# Side-chain changes in a nanobody against a Corynebacterium DUF4406 domain-containing protein

Target sequence: MTQIAMYLAGPMTGIPEYNYPTFHAAANKFRAAGYTVLSPAEDEYESQLTAPLPENAEHKYDHYLRLGIEKLLKADAVHMLQGWQSSAGATLEHDIAQKLRLAITYEEPPAS

Starting nanobody: EVQLVESGGGLVQAGGSLRLSCVASGITVEDSNLAWYRQPPGNERDWVATISGTIIVYADSVKGRFTVSRDNAKNTLYLQMNSLEPEDTATYYCWDNYNKIWGQGTLVTVSS

Predicted complex (target, then binder):
Amino acid sequence: MTQIAMYLAGPMTGIPEYNYPTFHAAANKFRAAGYTVLSPAEDEYESQLTAPLPENAEHKYDHYLRLGIEKLLKADAVHMLQGWQSSAGATLEHDIAQKLRLAITYEEPPAS
Amino acid sequence: EVQLVESGGGLVQAGGSLRLSCVASGITVEDSNLAWYRQPPGNERDWVATISGTIIVYADSVKGRFTVSRDNAKNTLYLQMNSLEPEDTATYYCWDNYNKIWGQGTLVTVSS
């Protein structure tokens, strides 16, 4: 039985708690609706339990971006959280999702 | 030129059913990333459902009651709404994510 996998994309850097509460709330909502959820907000536990992250900011950003893209490639759909337009990572993931023809949903109504 | 024209809205009693249509021109619905949104009176537009390829995703509030389908020969997207509730009252809009185009909307009113 195949379950639809949804990736969550949104801003993290510069927001209190890396915006994790917003990601967790969305993940809970979609999981309750019967979707599998792939969330970049869950990478922090994996990083704490595995190999150390690169120490400089550019390597740290690249690491999380790679993990996000890996999850996105496994997804059938992407949910864009509020404020995603201001995030370079989320904007890139949105462009990839469009090119891969994934189903894309938006927390905020999209603008023309 | 891309155009989306919604129709099929009207007044229906709670528990009833209604089917909305979104006729597209300038695109092929089969190859598009399309969605239904709705705007309740005095509120922002809320996501209802998205279709891309064989993937259809639904908002939690409508899953199990609403069904999206396509008729490729008529280049038309459908929203079948069953078990309607007064809270489903809204103007329903079709959205083309690739071209960033909204339809003009069709009003659904669900009375008790």
């Amino acid at each position: 039985m195949t379950q639809i996998a949804m990736y969550l994309a949104g801003p993290m850097t510069g927001i209190p708690e890396y915006n994790y509460p917003t990601f967790h709330a969305a993940a809970n909502k979609f999981r309750a609706a019967g979707y599998t959820v792939l969330s970049p907000a869950e990478d922090e536990y994996e990083s704490q339990l595995t190999a150390p992250l690169p120490e400089n900011a550019e390597h740290k950003y690249d690491h999380y971006l790679r993990l996000g893209i890996e999850k996105l490639l496994k997804a059938d759909a992407v949910h864009m959280l509020q404020g995603w337009q201001s995030s370079a990572g989320a904007t890139l993931e949105h462009d990839i999702a469009q090119k891969l023809r994934l189903a894309i949903t938006y927390e905020e109504p999209p603008a023309s | 030129e891309v155009q989306l024209v919604e129709s099929g809205g009207g007044l229906v009693q709670a528990g009833g059913s209604l089917r909305l249509s979104c006729v597209a021109s300038g695109i092929t619905v089969e190859d598009s990333n399309l969605a239904w949104y709705r705007q309740p009176p005095g509120n922002e537009r809320d996501w209802v459902a998205t279709i891309s390829g064989t993937i259809i995703v639904y908002a939690d509030s409508v899953k199990g009651r609403f069904t999206v389908s396509r008729d490729n020969a008529k280049n038309t997207l459908y929203l079948q709404m069953n078990s309607l509730e007064p809270e489903d009252t809204a103007t329903y809009y079709c959205w083309d994510n690739y071209n960033k185009i909204w339809g003009q909307g069709t009003l659904v009113t669900v009375s008790s």

The site comprised a target strand (A103 to Y106), the preceding R101 and L102, the C-terminal tail (P109 to S112), and a patch including I4, M6, K29, F30, A33, Y35 and D76. The nanobody's CDR1 met R101 and L102, CDR2 reached from the strand to the patch, and CDR3 touched R101, Y106 and the tail, with framework residues also participating. Numbering is sequential along each chain, without an antibody scheme.

All structures and effects came from computational prediction, not measurement. Every change was made in the nanobody, and each candidate was compared with the best design so far, the working design.

## 1. D31Q + S52L + N97Y

Binder D31 hydrogen-bonded to target R101 through backbone. S52 bonded to the R101 backbone and lay against A103, while N97 bonded to and rested on target Y106. The changes were predicted to destabilize the complex severely and were discarded. No reliable pose emerged, so the responsible change could not be identified.

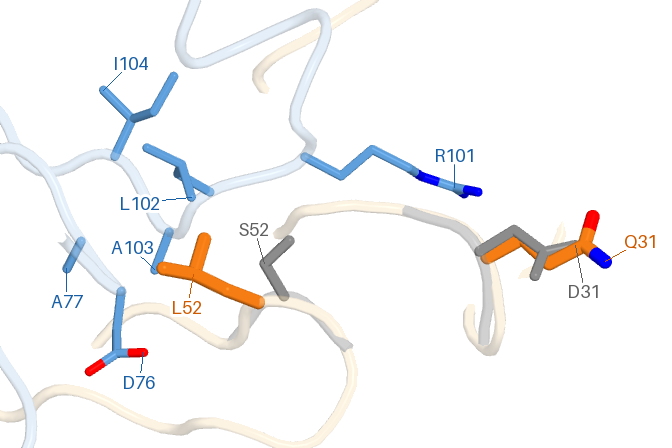
S52L and D31Q overlaid on the earlier pose near target R101, L102 and A103, with old side chains gray, new ones orange and target residues blue. These views use one predicted model apiece and draw its polar contacts as dashes; some don't hold up in repeat predictions, and the text doesn't count them.

## 2. D31E + N33A + T50S

Binder D31 had its backbone bond to target R101, N33 bonded to the L102 backbone, and T50 touched A103. Destabilization was predicted, and the starting design stayed. E31 kept its bond and S50 gained one to the target I104 backbone, but A33 only grazed R101 and L102, and binder K63 left target Y35. Alanine has no side-chain hydrogen-bonding group, which may have contributed.

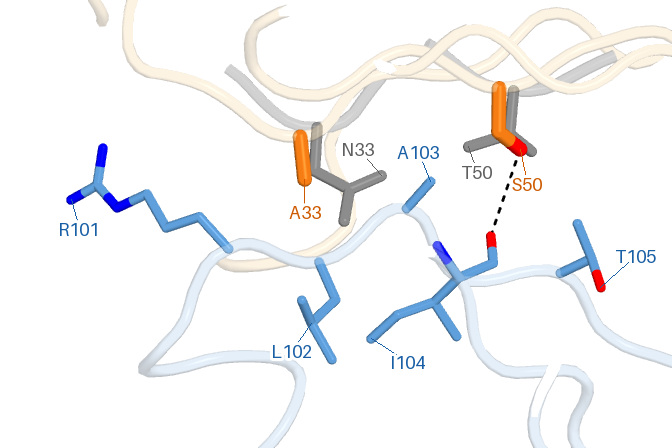
T50S and N33A beside target R101 to T105.

## 3. Y98D

Binder Y98, in CDR3, lay against target R101. Aspartate here was predicted to stabilize the complex, and the candidate became the working design. D98 formed a salt bridge with R101, suggesting that this arginine was better served by an opposite charge than by an aromatic ring.

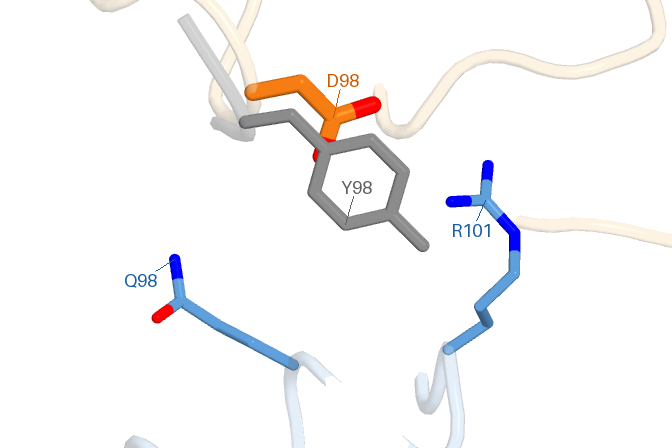
Y98D with target Q98 and R101.

## 4. S52V + I56Y + W95E + K100E

Binder S52 engaged target R101 and A103, I56 scarcely reached I4, W95 covered P110 and S112, and K100 touched S112. A large destabilization was predicted, leaving the working design in place. The pose was too uncertain to read contacts. Two new carboxylates near the uncharged tail side chains were one possible cause among several.

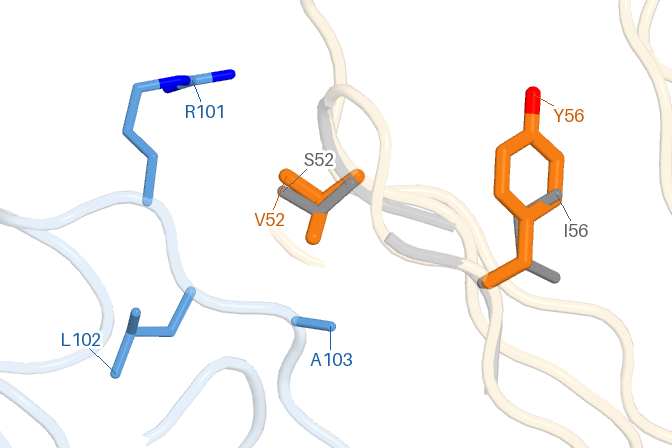
S52V and I56Y overlaid on the earlier pose near target R101, L102 and A103.

## 5. I55V + N97H + K100N

Binder I55 sat against target I4, D76 and A103, N97 bonded to Y106, and K100 touched S112. This combination was predicted to destabilize the complex and was dropped. V55 retained its contacts, H97 kept the Y106 bond while adding target Q98 and I104, and N100 bonded to the A111 backbone. However, binder N33 and S52 lost their bonds to the target backbone, and T50 left A103. These losses may have outweighed the local gains.

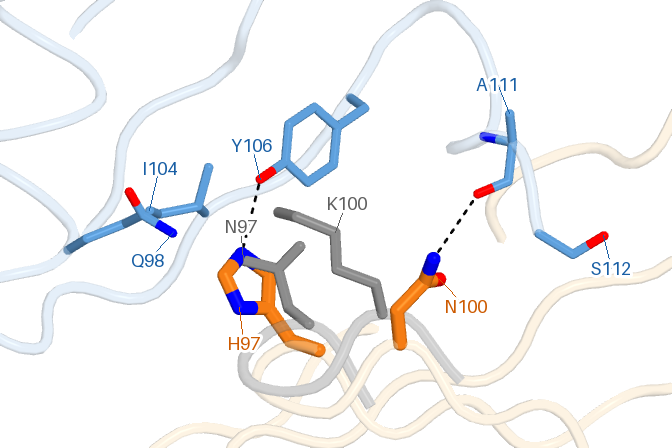
N97H and K100N with target Q98, I104, Y106, A111 and S112.

## 6. I55Q

Binder I55, in CDR2, rested on target I4, D76 and A103. Glutamine was predicted to destabilize the complex strongly and was not kept. Q55 touched only D76, binder K63 left target A33, and the salt bridge from D98 to R101 disappeared. A polar amide probably substituted poorly for a branched hydrocarbon against I4 and A103.

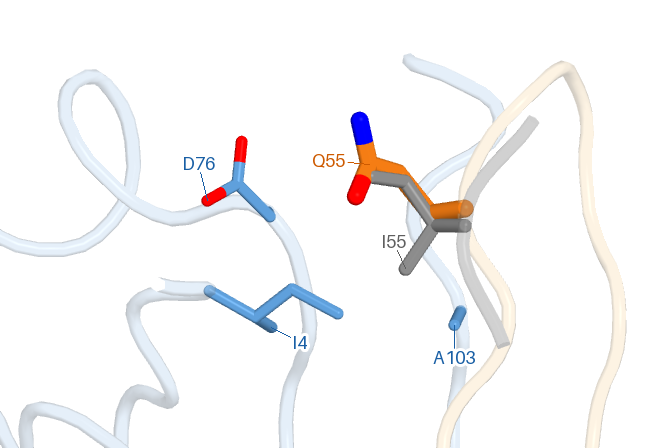
I55Q with target I4, D76 and A103.

## 7. N97Y

Binder N97 both hydrogen-bonded to and lay against target Y106. The prediction was a much less stable complex, so asparagine remained. Y97 touched Y106 without bonding to it. Binder W47 and V57 gained contacts with target H79 and T105, but D31 and N33 lost their bonds and T50 left A103. The bulky ring may have shifted the nanobody along the site.

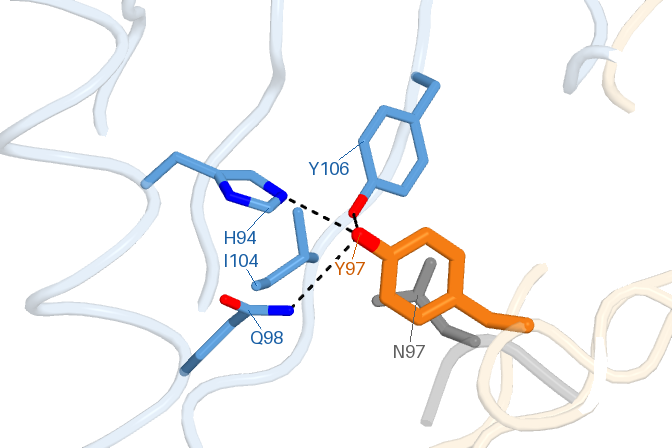
N97Y with target H94, Q98, I104 and Y106.

## 8. D31W + N97S + D98F + K100N

Binder D31 and D98 engaged target R101 through a backbone bond and a salt bridge, respectively, while N97 bonded to Y106 and K100 touched S112. Predicted stability was essentially unchanged, and the working design was retained. W31 preserved the backbone bond and S97 still touched Y106, but F98 and N100 made only glancing contacts. Binder N33 switched its bond from target L102 to I104, and Y37 gained one to the Y106 backbone, possibly offsetting the lost salt bridge.

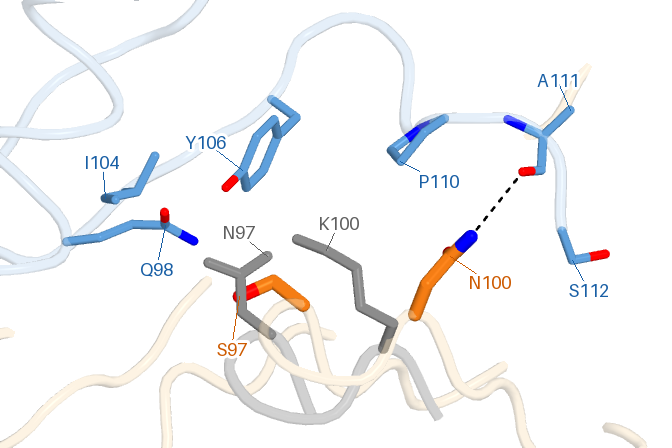
K100N and N97S with target Y106, P110, A111 and S112.

## 9. T50Q + S52V + V57I + W95Y

Binder T50 and S52 touched target A103, with S52 also bonding to R101. V57 lay on I4, M6 and Y35, and W95 on P110 and S112. The set was predicted to destabilize the complex greatly and was abandoned. No dependable pose resulted. Enlarging three CDR2 side chains together might have crowded the interface, although none was tested separately.

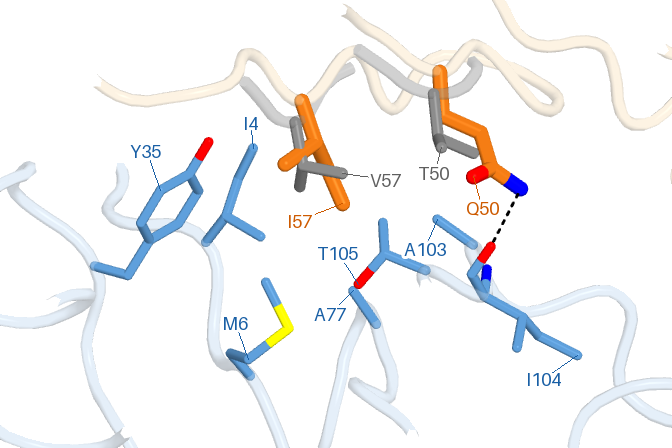
V57I and T50Q with target I4, M6, Y35, A103 and T105.

## 10. S52Q + W95N + K100R

Binder S52 bonded to the target R101 backbone and touched A103, while W95 and K100 contacted the tail. Together these changes were predicted to stabilize the complex, and all were carried forward. Q52 lay along R101, L102 and A103, whereas N95 barely reached P110 and R100 had no consistent partner. Binder N33 moved from target L102 to bond with and rest on I104, and Y37 gained P109, although T50 left A103 and V57 left I4. Broader contact around the strand may have compensated for less contact with the tail.

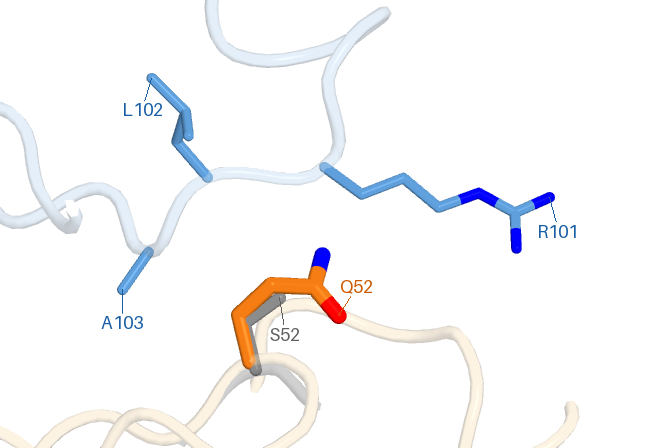
S52Q with target R101, L102 and A103.

## 11. T50V

Binder T50 now rested on target T105. Valine, similar in shape but nonpolar, was predicted to leave stability about the same and was not adopted. V50 spanned A103, I104 and T105, but binder N33 lost its bond and packing with I104. The gains and losses apparently balanced, suggesting that the threonine hydroxyl was dispensable.

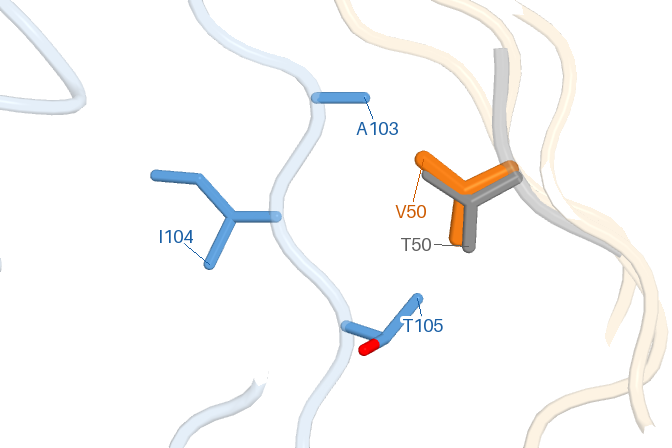
T50V with target A103, I104 and T105.

## 12. T50Y + I55M + D98E

Binder T50 touched target T105, I55 lay on I4, D76 and A103, and D98 at this stage hydrogen-bonded to target Q98. Severe destabilization of the complex was predicted, and the candidate was set aside. No trustworthy pose was obtained. Tyrosine may have been too large against the strand, but the other changes could also have been responsible.

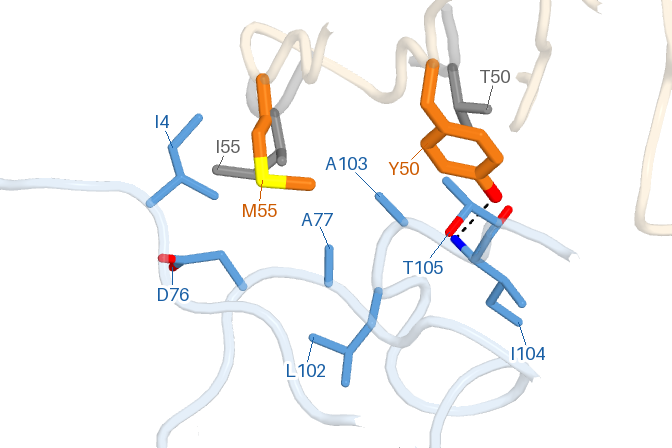
I55M and T50Y with target I4, D76, A103 and T105.

## 13. D31Y + N33Q + T50V + N95W

In the working design, binder D31 formed a salt bridge with target R101, N33 bonded to the I104 backbone, T50 touched T105, and N95 grazed P110. The combination was predicted to stabilize the complex and became the new working design. Y31 made a backbone bond to R101, V50 lay on I104 and T105, and the restored W95 covered P110 and S112. Q33 touched A103 and bonded to the backbones of both L102 and I104, between which asparagine had alternated. Its longer reach and the tryptophan's packing plausibly helped, but neither was isolated.

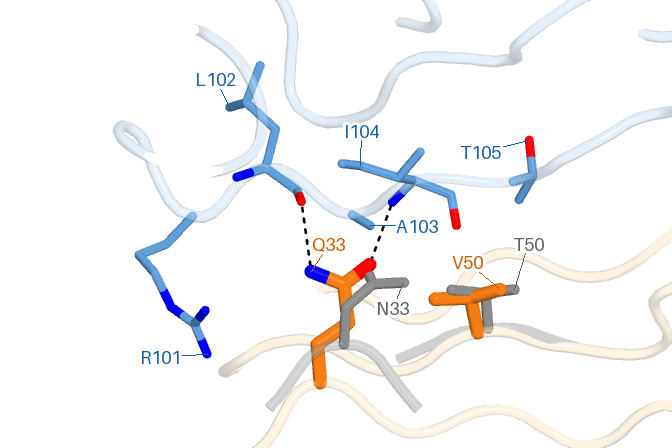
N33Q and T50V with target R101 to T105.

## 14. V57D

Binder V57, in CDR2, nestled against target M6, Y35 and T105. Aspartate was predicted to destabilize the complex sharply, so valine stayed. The nanobody could no longer be placed with confidence. A carboxylate on this largely nonpolar patch would probably shed water without finding a compensating charge.

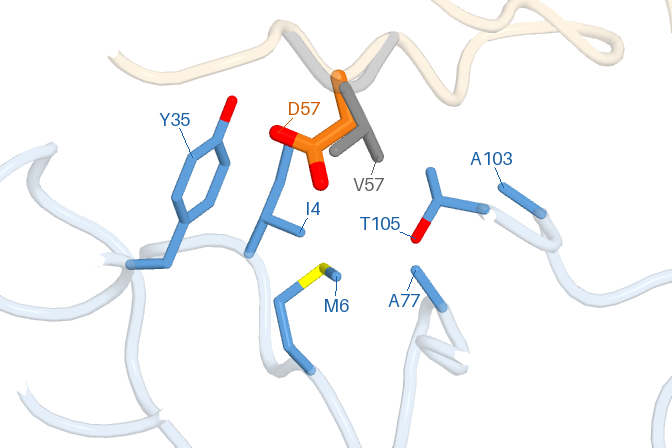
V57D overlaid on the earlier pose near target M6, Y35 and T105.

## 15. Y31S + V50F + I56G + Y58F

Binder Y31 and Y58 made backbone bonds to target R101 and Y35, respectively, V50 lay on I104 and T105, and I56 just reached I4. These changes were predicted to make the complex far less stable and were rejected. The pose was unresolved. A ring at position 50 may have crowded the strand, or glycine may have loosened CDR2.

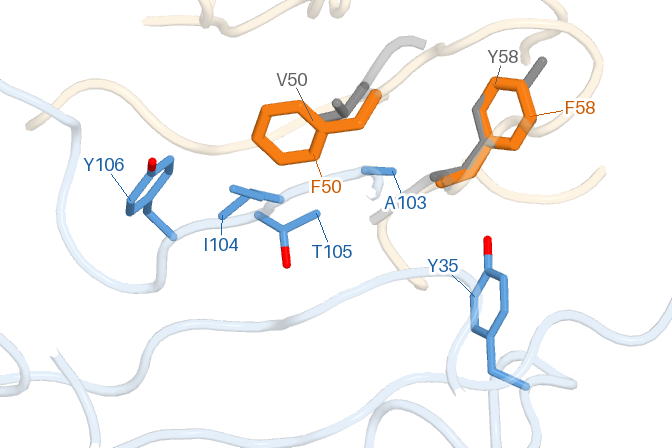
V50F and Y58F with target Y35, A103, I104 and T105.

## 16. Q52E + I55Q + N97I

Binder Q52 bonded to target R101 and lay against it and A103, I55 touched D76, and N97 bonded to Y106. A major destabilization was predicted, and the working design stood. No credible pose was found. I55Q had been unfavorable alone and isoleucine could not supply the side-chain bond to Y106, so the effect of Q52E remained unknown.

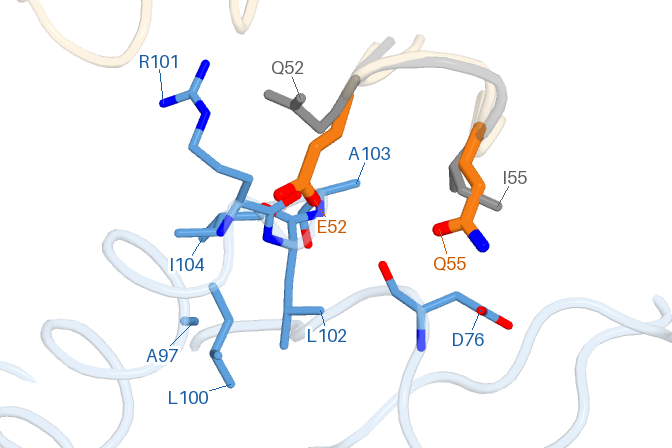
Q52E and I55Q overlaid on the earlier pose near target D76, R101 and A103.

## The resulting design and the target's preferences

Candidate 13 was the best overall, carrying D31Y + N33Q + T50V + S52Q + Y98D + K100R relative to the start. Its predicted complex was far more stable, with a confidently modelled interface.

Final nanobody: EVQLVESGGGLVQAGGSLRLSCVASGITVEYSQLAWYRQPPGNERDWVAVIQGTIIVYADSVKGRFTVSRDNAKNTLYLQMNSLEPEDTATYYCWDNDNRIWGQGTLVTVSS

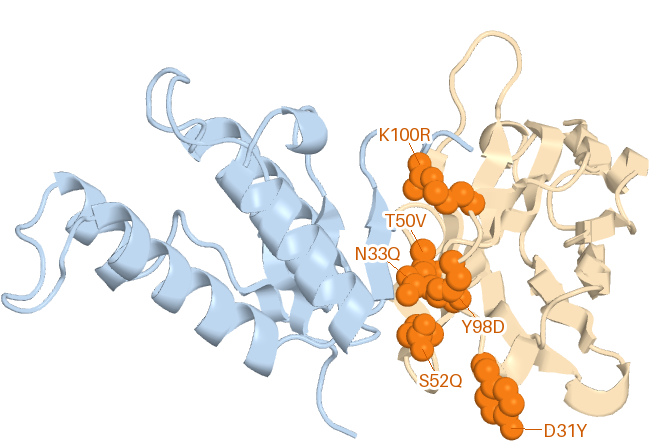
The final complex, with the target pale blue, the binder pale orange and side chains differing from the start as orange spheres.

The predictions favored polar partners for target R101 and the adjoining strand backbone. Binder D98 supplied a salt bridge, the only stabilizing change isolated on its own. Q52 bonded to R101, and Q33 to L102 and I104, although both glutamines arrived with other changes. Position 31 kept its backbone bond with varied side chains.

Compact nonpolar residues were favored at binder 55 and at 57, which faced target M6, Y35 and T105, while valine or threonine suited position 50. A small polar residue at 97 fitted target Y106. In the final model, W95 and R100 met the tail, though stabilization had also been predicted with little contact from either position. Framework Y37, R45 and W102 lay on the tail prolines, and W47 on target F30 and T105.

The predictions argued most directly against aspartate at binder 57, glutamine at 55 and tyrosine at 97. Large side chains at 50, and leucine, valine or glutamate at 52, appeared only in strongly destabilized combinations and were therefore suspect rather than individually excluded.